Target, a bacterial inosine-5'-monophosphate dehydrogenase: MYVGLKMLKDFHPVTPATPLSEARKILEKEEYWMLLVTEGERLAGYVRHEDLAAALPSLVSTLERHEANYLISKLTVGMVMRRDITTVPPEMEIEQAAQIMHDKNLAGLGVVDEKGRLVGYINRTVMLEVLVEEMGLALGGSRLVFEVEDRAGVILDAAGVIAAHGASILSTSTFFHNGRRMVILRVNALDDAPIRADLEAKGYRLESAADFRREWAEGA

Starting binder, a 64-residue minibinder: HSSHYSEEEIEELEEKAEKLAEKAIKAMAKAIRTGTPDAYKKFKKAFKKYNKQYRILKEAKKNN

Structure prediction before any mutation:
């Protein structure tokens, strides 16, 4: 999955001269976590929703709010915007972009092409959508979770069992937990009991929500 | 007598209010951009000065 496939293209950048009150309305209306700021076609900076939502209400008392309204009306995006903007190219893999956002605690990324033009952006909502899509949640079926020793052929063997039951794999993921290979498969089977039985016979340790709940209640 | 202001005095009050507004606006922008307690305190001080001057100007215009 590439950044360019999931990036938002229908965005409305503002300019440094844009009144801050207008920028706040855009962020609230569109539920954006970040608003991009351009000078011409160049990406100049950004404003975060939390900067406006938290900062403006806390600056004045209720008794002084009328007197402060004139001053607030004179603020522009350029006066408050952040200039330390992080960008990625559209051909970057989405998981790499997610890692950048995580490691730097960013609400979003600007997407620029090889000519330096702003072509899109990615926010945290897009990353959640990618997770849901890659896990195949909307496709339904049954979710199998198992632990196995890390060795070649683990997925091949599991796929063989699933195919033998006339089912197909809708999504797959693997990761390590405590030095063991964890595998998550989503399969298009209404009754997965025969599949589970055959996987267990091959030495796969299947995990269930009930097993986790019991361990959680005992280890809390 | 003491409640009336010349045109020149009104202009001086207006210029002072405008300069204090500019300082308060800059301090507000810095407080939003940085979010630090120090920037907040500087804004509150600048706002107090502006608000006091604004009320002086408003009273002067009302009495003329």
């Amino acid at each position: 999955m590439y950044v360019g496939l999931k990036m938002l293209k229908d965005f409305h950048p503002v300019t440094p001269a844009t009144p801050l009150s207008e920028a706040r309305k855009i962020l609230e209306k569109e539920e954006y976590w970040m608003l991009l700021v351009t000078e011409g076609e160049r990406l100049a900076g950004y404003v975060r929703h939390e900067d406006l939502a938290a900062a403006l209400p806390s600056l004045v008392s209720t008794l002084e709010r009328h007197e402060a309204n004139y001053l607030i009306s004179k603020l522009t995006v350029g006066m408050v915007m952040r200039r330390d903007i992080t960008t990625v190219p559209p051909e970057m893999e989405i998981e790499q972009a997610a890692q950048i956002m995580h490691d730097k605690n960013l609400a979003g990324l600007g997407v620029v092409d090889e000519k330096g033009r702003l072509v899109g952006y990615i926010n945290r909502t897009v990353m959640l959508e990618v997770l849901v899509e890659e896990m195949g949640l909307a496709l339904g079926g049954s979710r199998l979770v198992f632990e196995v020793e890390d060795r070649a052929g683990v997925i091949l063997d599991a796929a063989g069992v699933i195919a033998a039951h006339g089912a197909s794999i809708l999504s797959t993921s693997t990761f390590f937990h405590n030095g063991r290979r964890m595998v998550i498969l989503r399969v298009n089977a209404l009754d997965d009991a025969p599949i589970r039985a055959d996987l267990e016979a091959k030495g796969y340790r299947l995990e269930s929500a009930a097993d986790f709940r019991r361990e959680w209640a005992e280890g809390a | 007598h003491s409640s009336h202001y010349s045109e020149e005095e009104i202009e001086e009050l207006e210029e002072k209010a405008e300069k204090l507004a500019e300082k308060a606006i800059k301090a507000m922008a810095k407080a939003i951009r940085t979010g630090t307690p120090d920037a907040y305190k500087k804004f509150k001080k600048a706002f107090k000065k502006y608000n006091k001057q604004y009320r002086i100007l408003k009273e002067a215009k009302k009495n003329n």

The site was a mostly helical stretch of the target from D51 to R82, mixing hydrophobic residues (L59, L71, L75, M79, V80) with polar ones (S58, T62, E67, K74). The binder met it with two helices, the first presenting I25, M28, I32 and R33, and the second Y40, F43, K44, F47 and N51, among others. Nothing here was measured: all structures and effects on binding are predictions.

The first design made the replacement F43M in the binder's second helix, where the phenylalanine had rested against the target's L59 and V60. Predicted binding improved over the start. The methionine settled on the target's A55, while the binder's M28 moved from L71 and I72 toward L59, and its I32 from L56 to L52. A flexible side chain in place of a rigid ring probably let the hydrophobic face seat differently. This became the current lead.

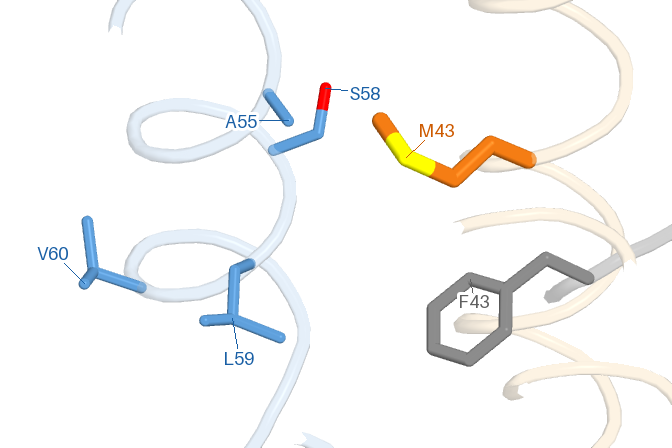
F43M beside the target's A55, S58, L59 and V60, with the old side chain gray, the new one orange and target residues blue. Here and below, any dashes link polar atoms that lie close in one sampled model; the discussion ignores those that don't recur across predictions.

The next design added K44R and N51E. The binder's K44 had lain against the target's S58, and N51 had hydrogen-bonded to its E67. This form was predicted to grip the target less tightly than the current lead. R44 stayed on S58, but E51 lost the hydrogen bond and touched L63 instead. Repulsion between E51 and the target's acidic E67 is a plausible cause, although neither replacement was tested alone.

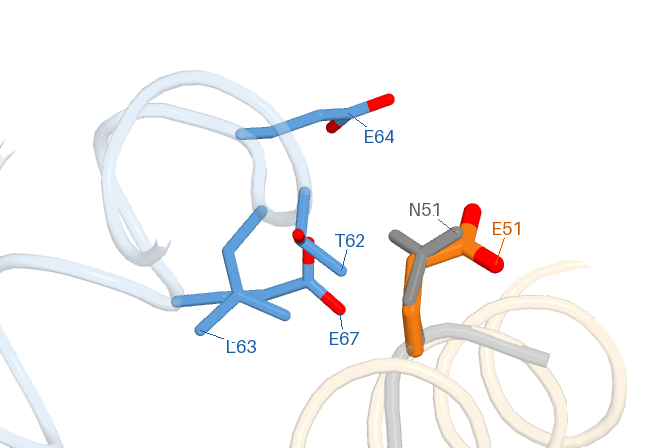
N51E with the target's T62, L63, E64 and E67.

A21F and R33L changed the first helix. A21 had only grazed the target's Y70 and L71, whereas R33 lay on V80 and made hydrogen bonds with the M79 backbone and with R82. With this pair, the binder was expected to bind far less tightly, and no reliable bound structure emerged. The phenylalanine may have lacked room, and leucine cannot supply arginine's side-chain hydrogen bonds, but the two effects could not be separated.

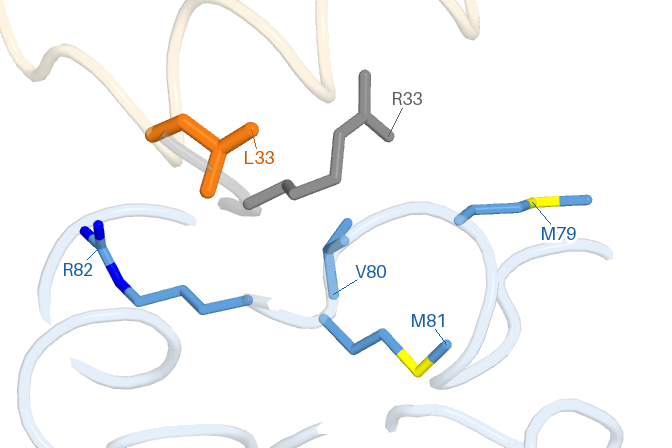
R33L with the target's M79, V80, M81 and R82.

M28F came with K58H. The binder's M28 had nestled against the target's L59 and L75, and K58 had formed a salt bridge with its E64. Predicted binding weakened sharply, and the binder's position became too uncertain to read contacts from. A stiff ring may fit poorly between those leucines, and a mostly uncharged histidine is a poor salt-bridge partner. Either could have contributed.

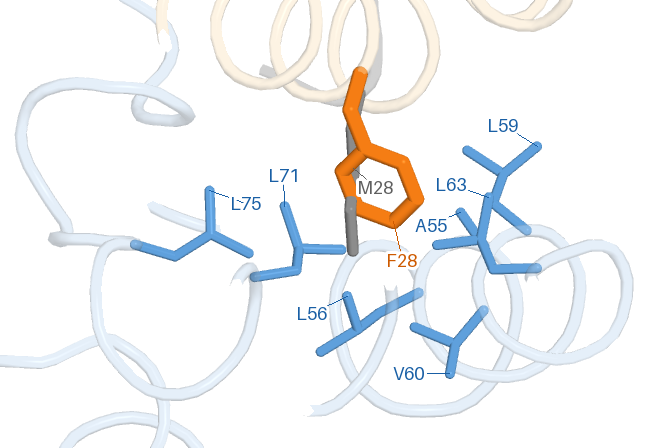
M28F among the target's A55, L56, L59, V60, L63, L71 and L75.

N51S and Y54V shortened two side chains on the second helix. N51 had hydrogen-bonded to the target's E67, while Y54 leaned on E67 and hydrogen-bonded to H66. In the prediction, this form gripped the target more tightly. S51 kept the hydrogen bond and V54 still touched E67. The binder's K44 gained the target's T62, although the H66 bond and the salt bridge to E64 were among the losses. Smaller side chains may have let the helix sit more comfortably, but the credit belongs to the pair. The current lead now carried F43M, N51S and Y54V.

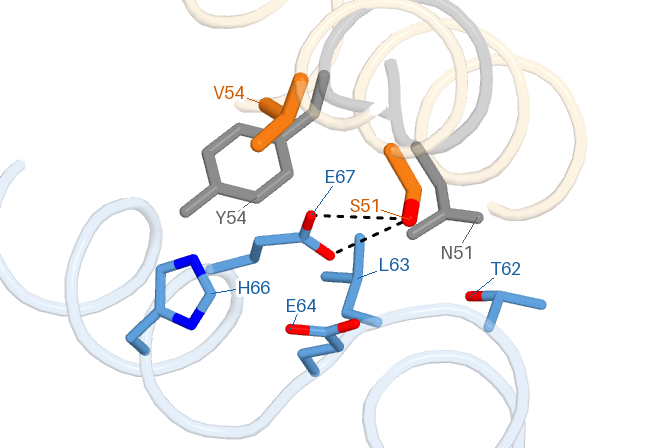
N51S and Y54V with the target's T62, L63, E64, H66 and E67.

Another design combined I25T and K44Y. I25 had touched the target's L71, K74 and L75, and K44 its S58 and T62. With both replacements, the binder was expected to bind about as tightly as the current lead. Each new side chain kept its predecessor's partners, and the binder's E18 gained a hydrogen bond to the target's Y70 and a salt bridge to K74. These extra polar contacts brought no evident benefit, and the replacements were not kept.

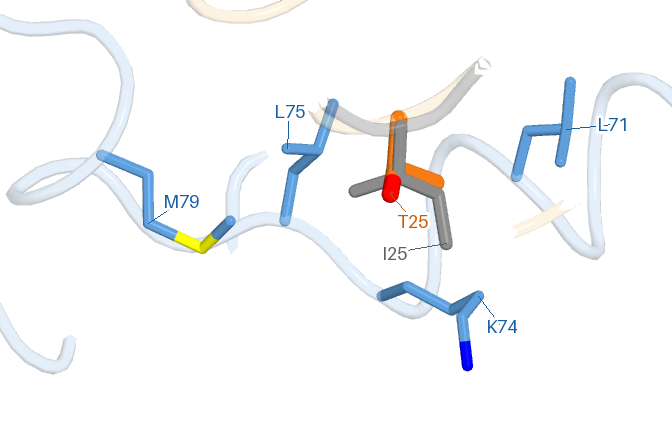
I25T with the target's L71, K74, L75 and M79.

F47Y added a hydroxyl to a binder ring that had sat among the target's S58, L59, L63 and L71. Predicted binding fell far below that of the current lead. The tyrosine left S58 and L59 for E67 and A68, hydrogen-bonding to the backbone of E64 and A68. On the first helix, A24 lost the target's L71 and I25 lost L75. A hydroxyl is costly to bury among leucines, and finding it a polar partner apparently drew the ring out of place.

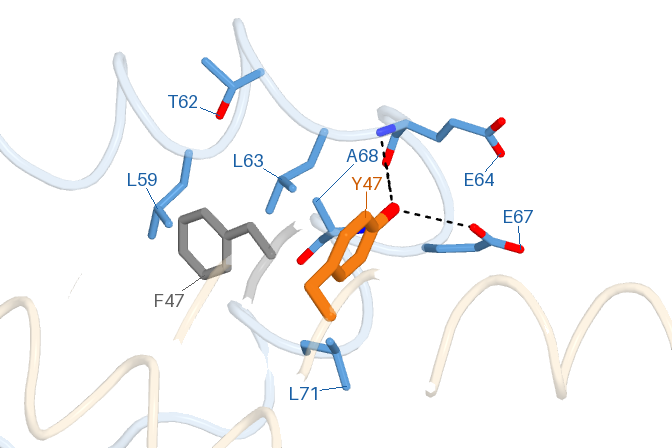
F47Y amid the target's L59, T62, L63, E64, E67, A68 and L71.

K44Y was then tried alone, replacing the lysine that lay along the target's S58 and T62. The modelled grip was about as tight as before. Tyrosine touched the same residues, and the binder's R33 regained a backbone hydrogen bond with the target's R82. This contact seemed not to need a positive charge. The current lead stayed as it was.

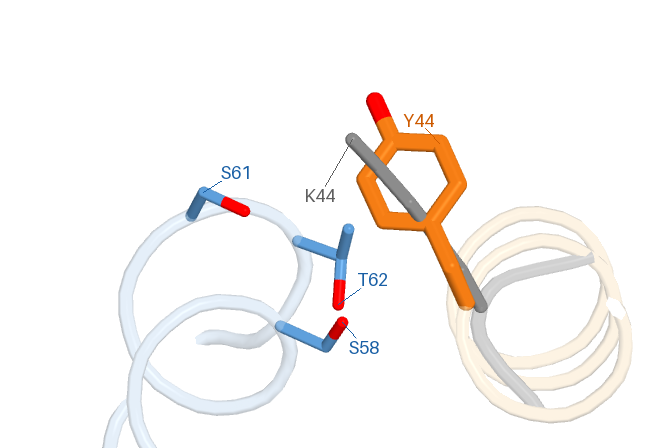
K44Y with the target's S58, S61 and T62.

S2N was paired with F47Y. S2, in a loop at the binder's N-terminus, had no lasting contact with the target, while F47 occupied the patch formed by its S58, L59, L63 and L71. With these replacements, the binder was expected to bind much less tightly. N2 made no steady contact either. Y47 again left L59 and bonded to the E64 backbone, and the binder's Y40 lost its hydrogen bond to the target's D51. The resemblance to F47Y alone pointed to the tyrosine.

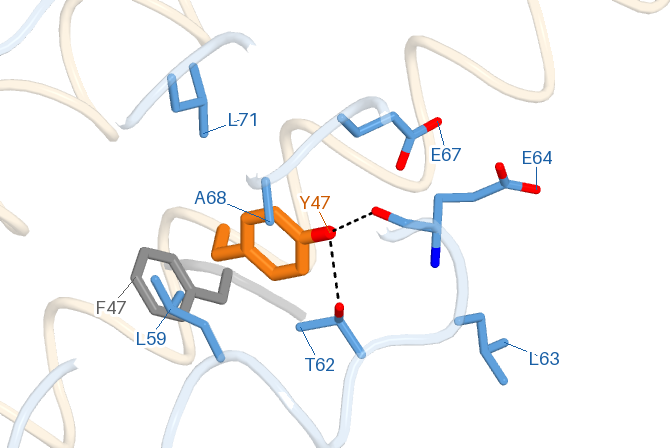
F47Y with the target's L59, T62, L63, E64, E67, A68 and L71.

The following design made only S2N, at that same loop position away from the interface. Predicted binding was essentially unchanged. The asparagine found no steady partner on the target, as might be expected of a polar swap so far from the site, and it was not carried forward.

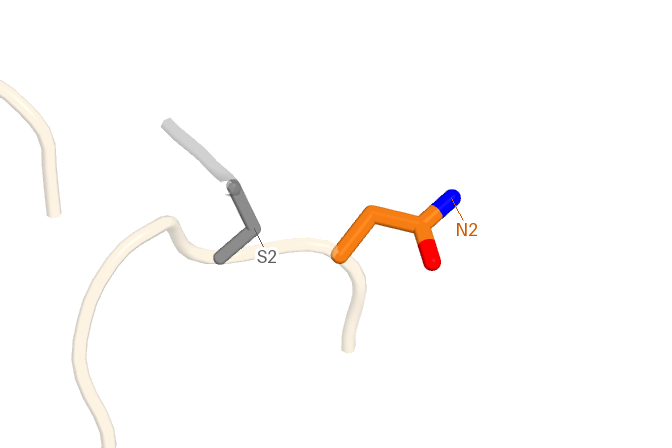
S2N, with the old binder laid onto the new pose and no target residue near enough to draw.

I25T on its own replaced the isoleucine resting on the target's L71, K74 and L75. This form was predicted to hold the target about as tightly as the current lead. Threonine, also branched near the backbone, kept those contacts, and the binder's E18 again reached Y70 and K74. The polar gains may have offset a smaller hydrophobic surface. I25 was retained.

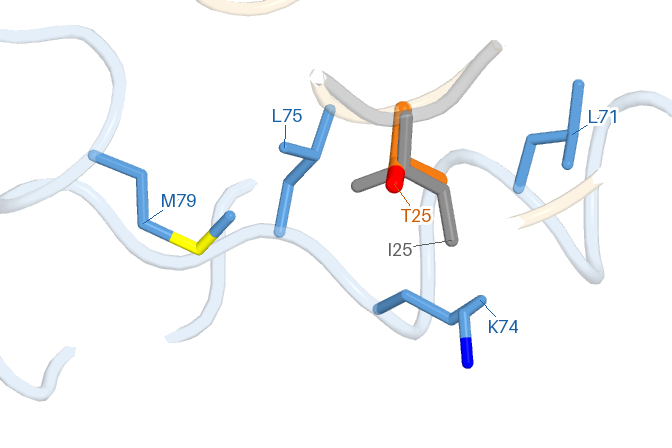
I25T beside the target's L71, K74, L75 and M79.

M43F and K44Y restored the original ring at position 43 and put another next to it. M43 had touched the target's A55, and K44 its S58 and T62. With this combination, the binder was expected to bind less tightly. F43 only brushed the target's L59, Y44 shifted onto L59, and the binder's M28 went from L59 back to L71 and I72. Since K44Y alone had been neutral, the likely cause was the phenylalanine undoing the arrangement that methionine allowed.

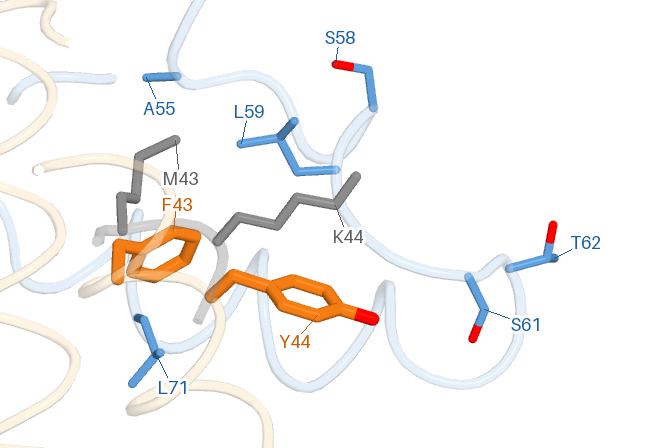
M43F and K44Y with the target's A55, S58, L59, S61, T62 and L71.

K44Y was also combined with F47Y. Both old side chains had touched the target's S58, with K44 also on T62 and F47 on L59, L63 and L71. Predicted binding weakened relative to the current lead. Y44 lay on T62 and L63, while Y47 left L59 and bonded to the E64 backbone once more. The binder's R55 gained a salt bridge to E64, but its M28 lost L59. The drop was smaller than with F47Y alone, and the contacts did not clearly explain why.

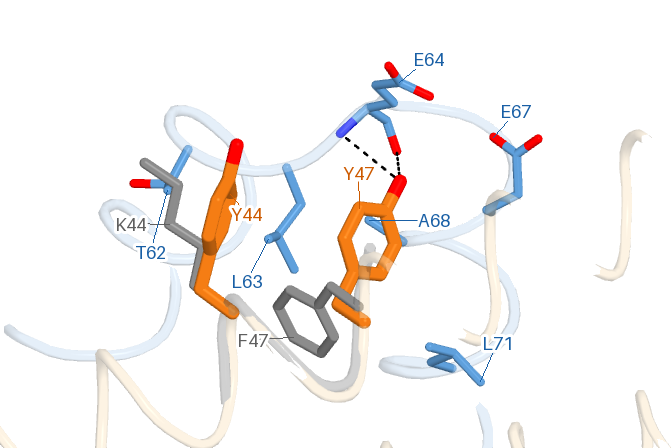
K44Y and F47Y with the target's T62, L63, E64, E67, A68 and L71, the old binder laid onto the new pose.

I25T and F47Y altered residues on opposite helices that shared the target's L71, with I25 also on K74 and L75 and F47 on S58, L59 and L63. The predicted grip was far looser. T25 lost L71, and Y47 gave up S58, L59 and L63 while hydrogen-bonding to E67 and the E64 backbone. The binder's K44 and K48 both came off the target's T62. As I25T alone had been tolerated, the displaced ring was again the probable cause.

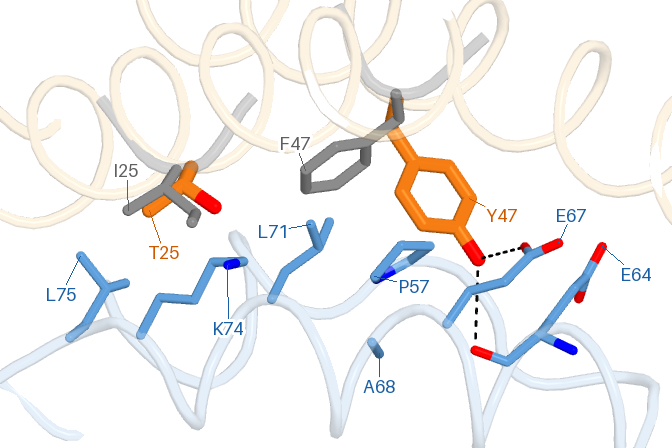
I25T and F47Y with the target's P57, E64, E67, A68, L71, K74 and L75.

A21L and M28W enlarged two first-helix residues. A21 had scarcely reached the target's Y70 and L71, and M28 had fitted against its L59 and L75. With both, the binder was expected to bind far less tightly, and no dependable complex was obtained. Crowding is a reasonable guess, consistent with the earlier designs containing A21F and M28F, but neither position was ever changed alone.

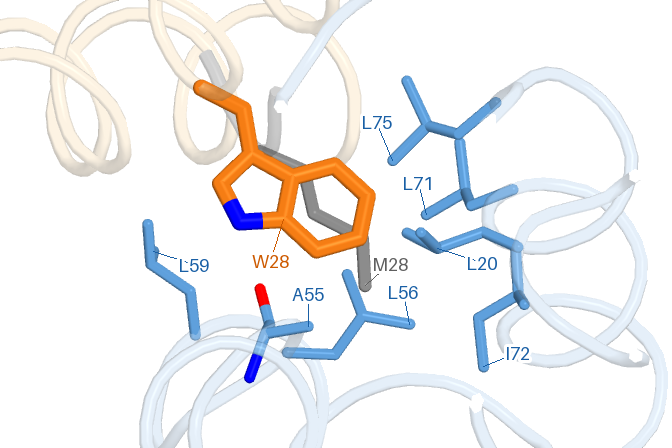
M28W among the target's L20, A55, L56, L59, L71, I72 and L75.

The best design overall carried F43M, N51S and Y54V, and was predicted to bind far better than the start, with a confidently modelled interface.

Its sequence: HSSHYSEEEIEELEEKAEKLAEKAIKAMAKAIRTGTPDAYKKMKKAFKKYSKQVRILKEAKKNN

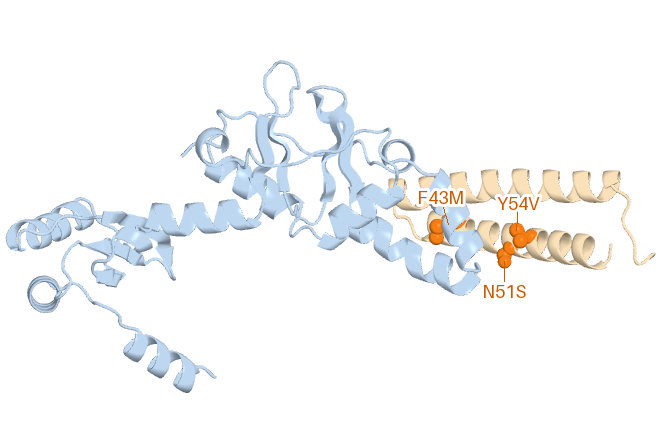
The whole final complex, with the target pale blue, the binder pale orange and side chains that differ from the start as orange spheres.

For this target, the predictions favor a snug hydrophobic face over its L59, L63, L71 and L75. Binder position 47 wants phenylalanine, since every design with tyrosine there lost predicted binding despite new hydrogen bonds. Position 43 favors flexible methionine, against the target's A55, over phenylalanine. M28, A21 and R33 are best kept, though the evidence comes only from paired replacements. Near the target's E67, the predictions favor a small hydrogen-bond donor at 51 together with a compact residue at 54, and an acid at 51 looks risky.

The binder's I32 on the target's L52 and V80, and its Y40 on D51, A54 and A55, also carried the modelled interface but were never varied. There is latitude at position 25 (isoleucine or threonine), 44 (lysine or tyrosine) and 2 (serine or asparagine). The main things to avoid are added bulk at 21 and 28, and new polar contacts gained at the expense of packing on the target's leucines.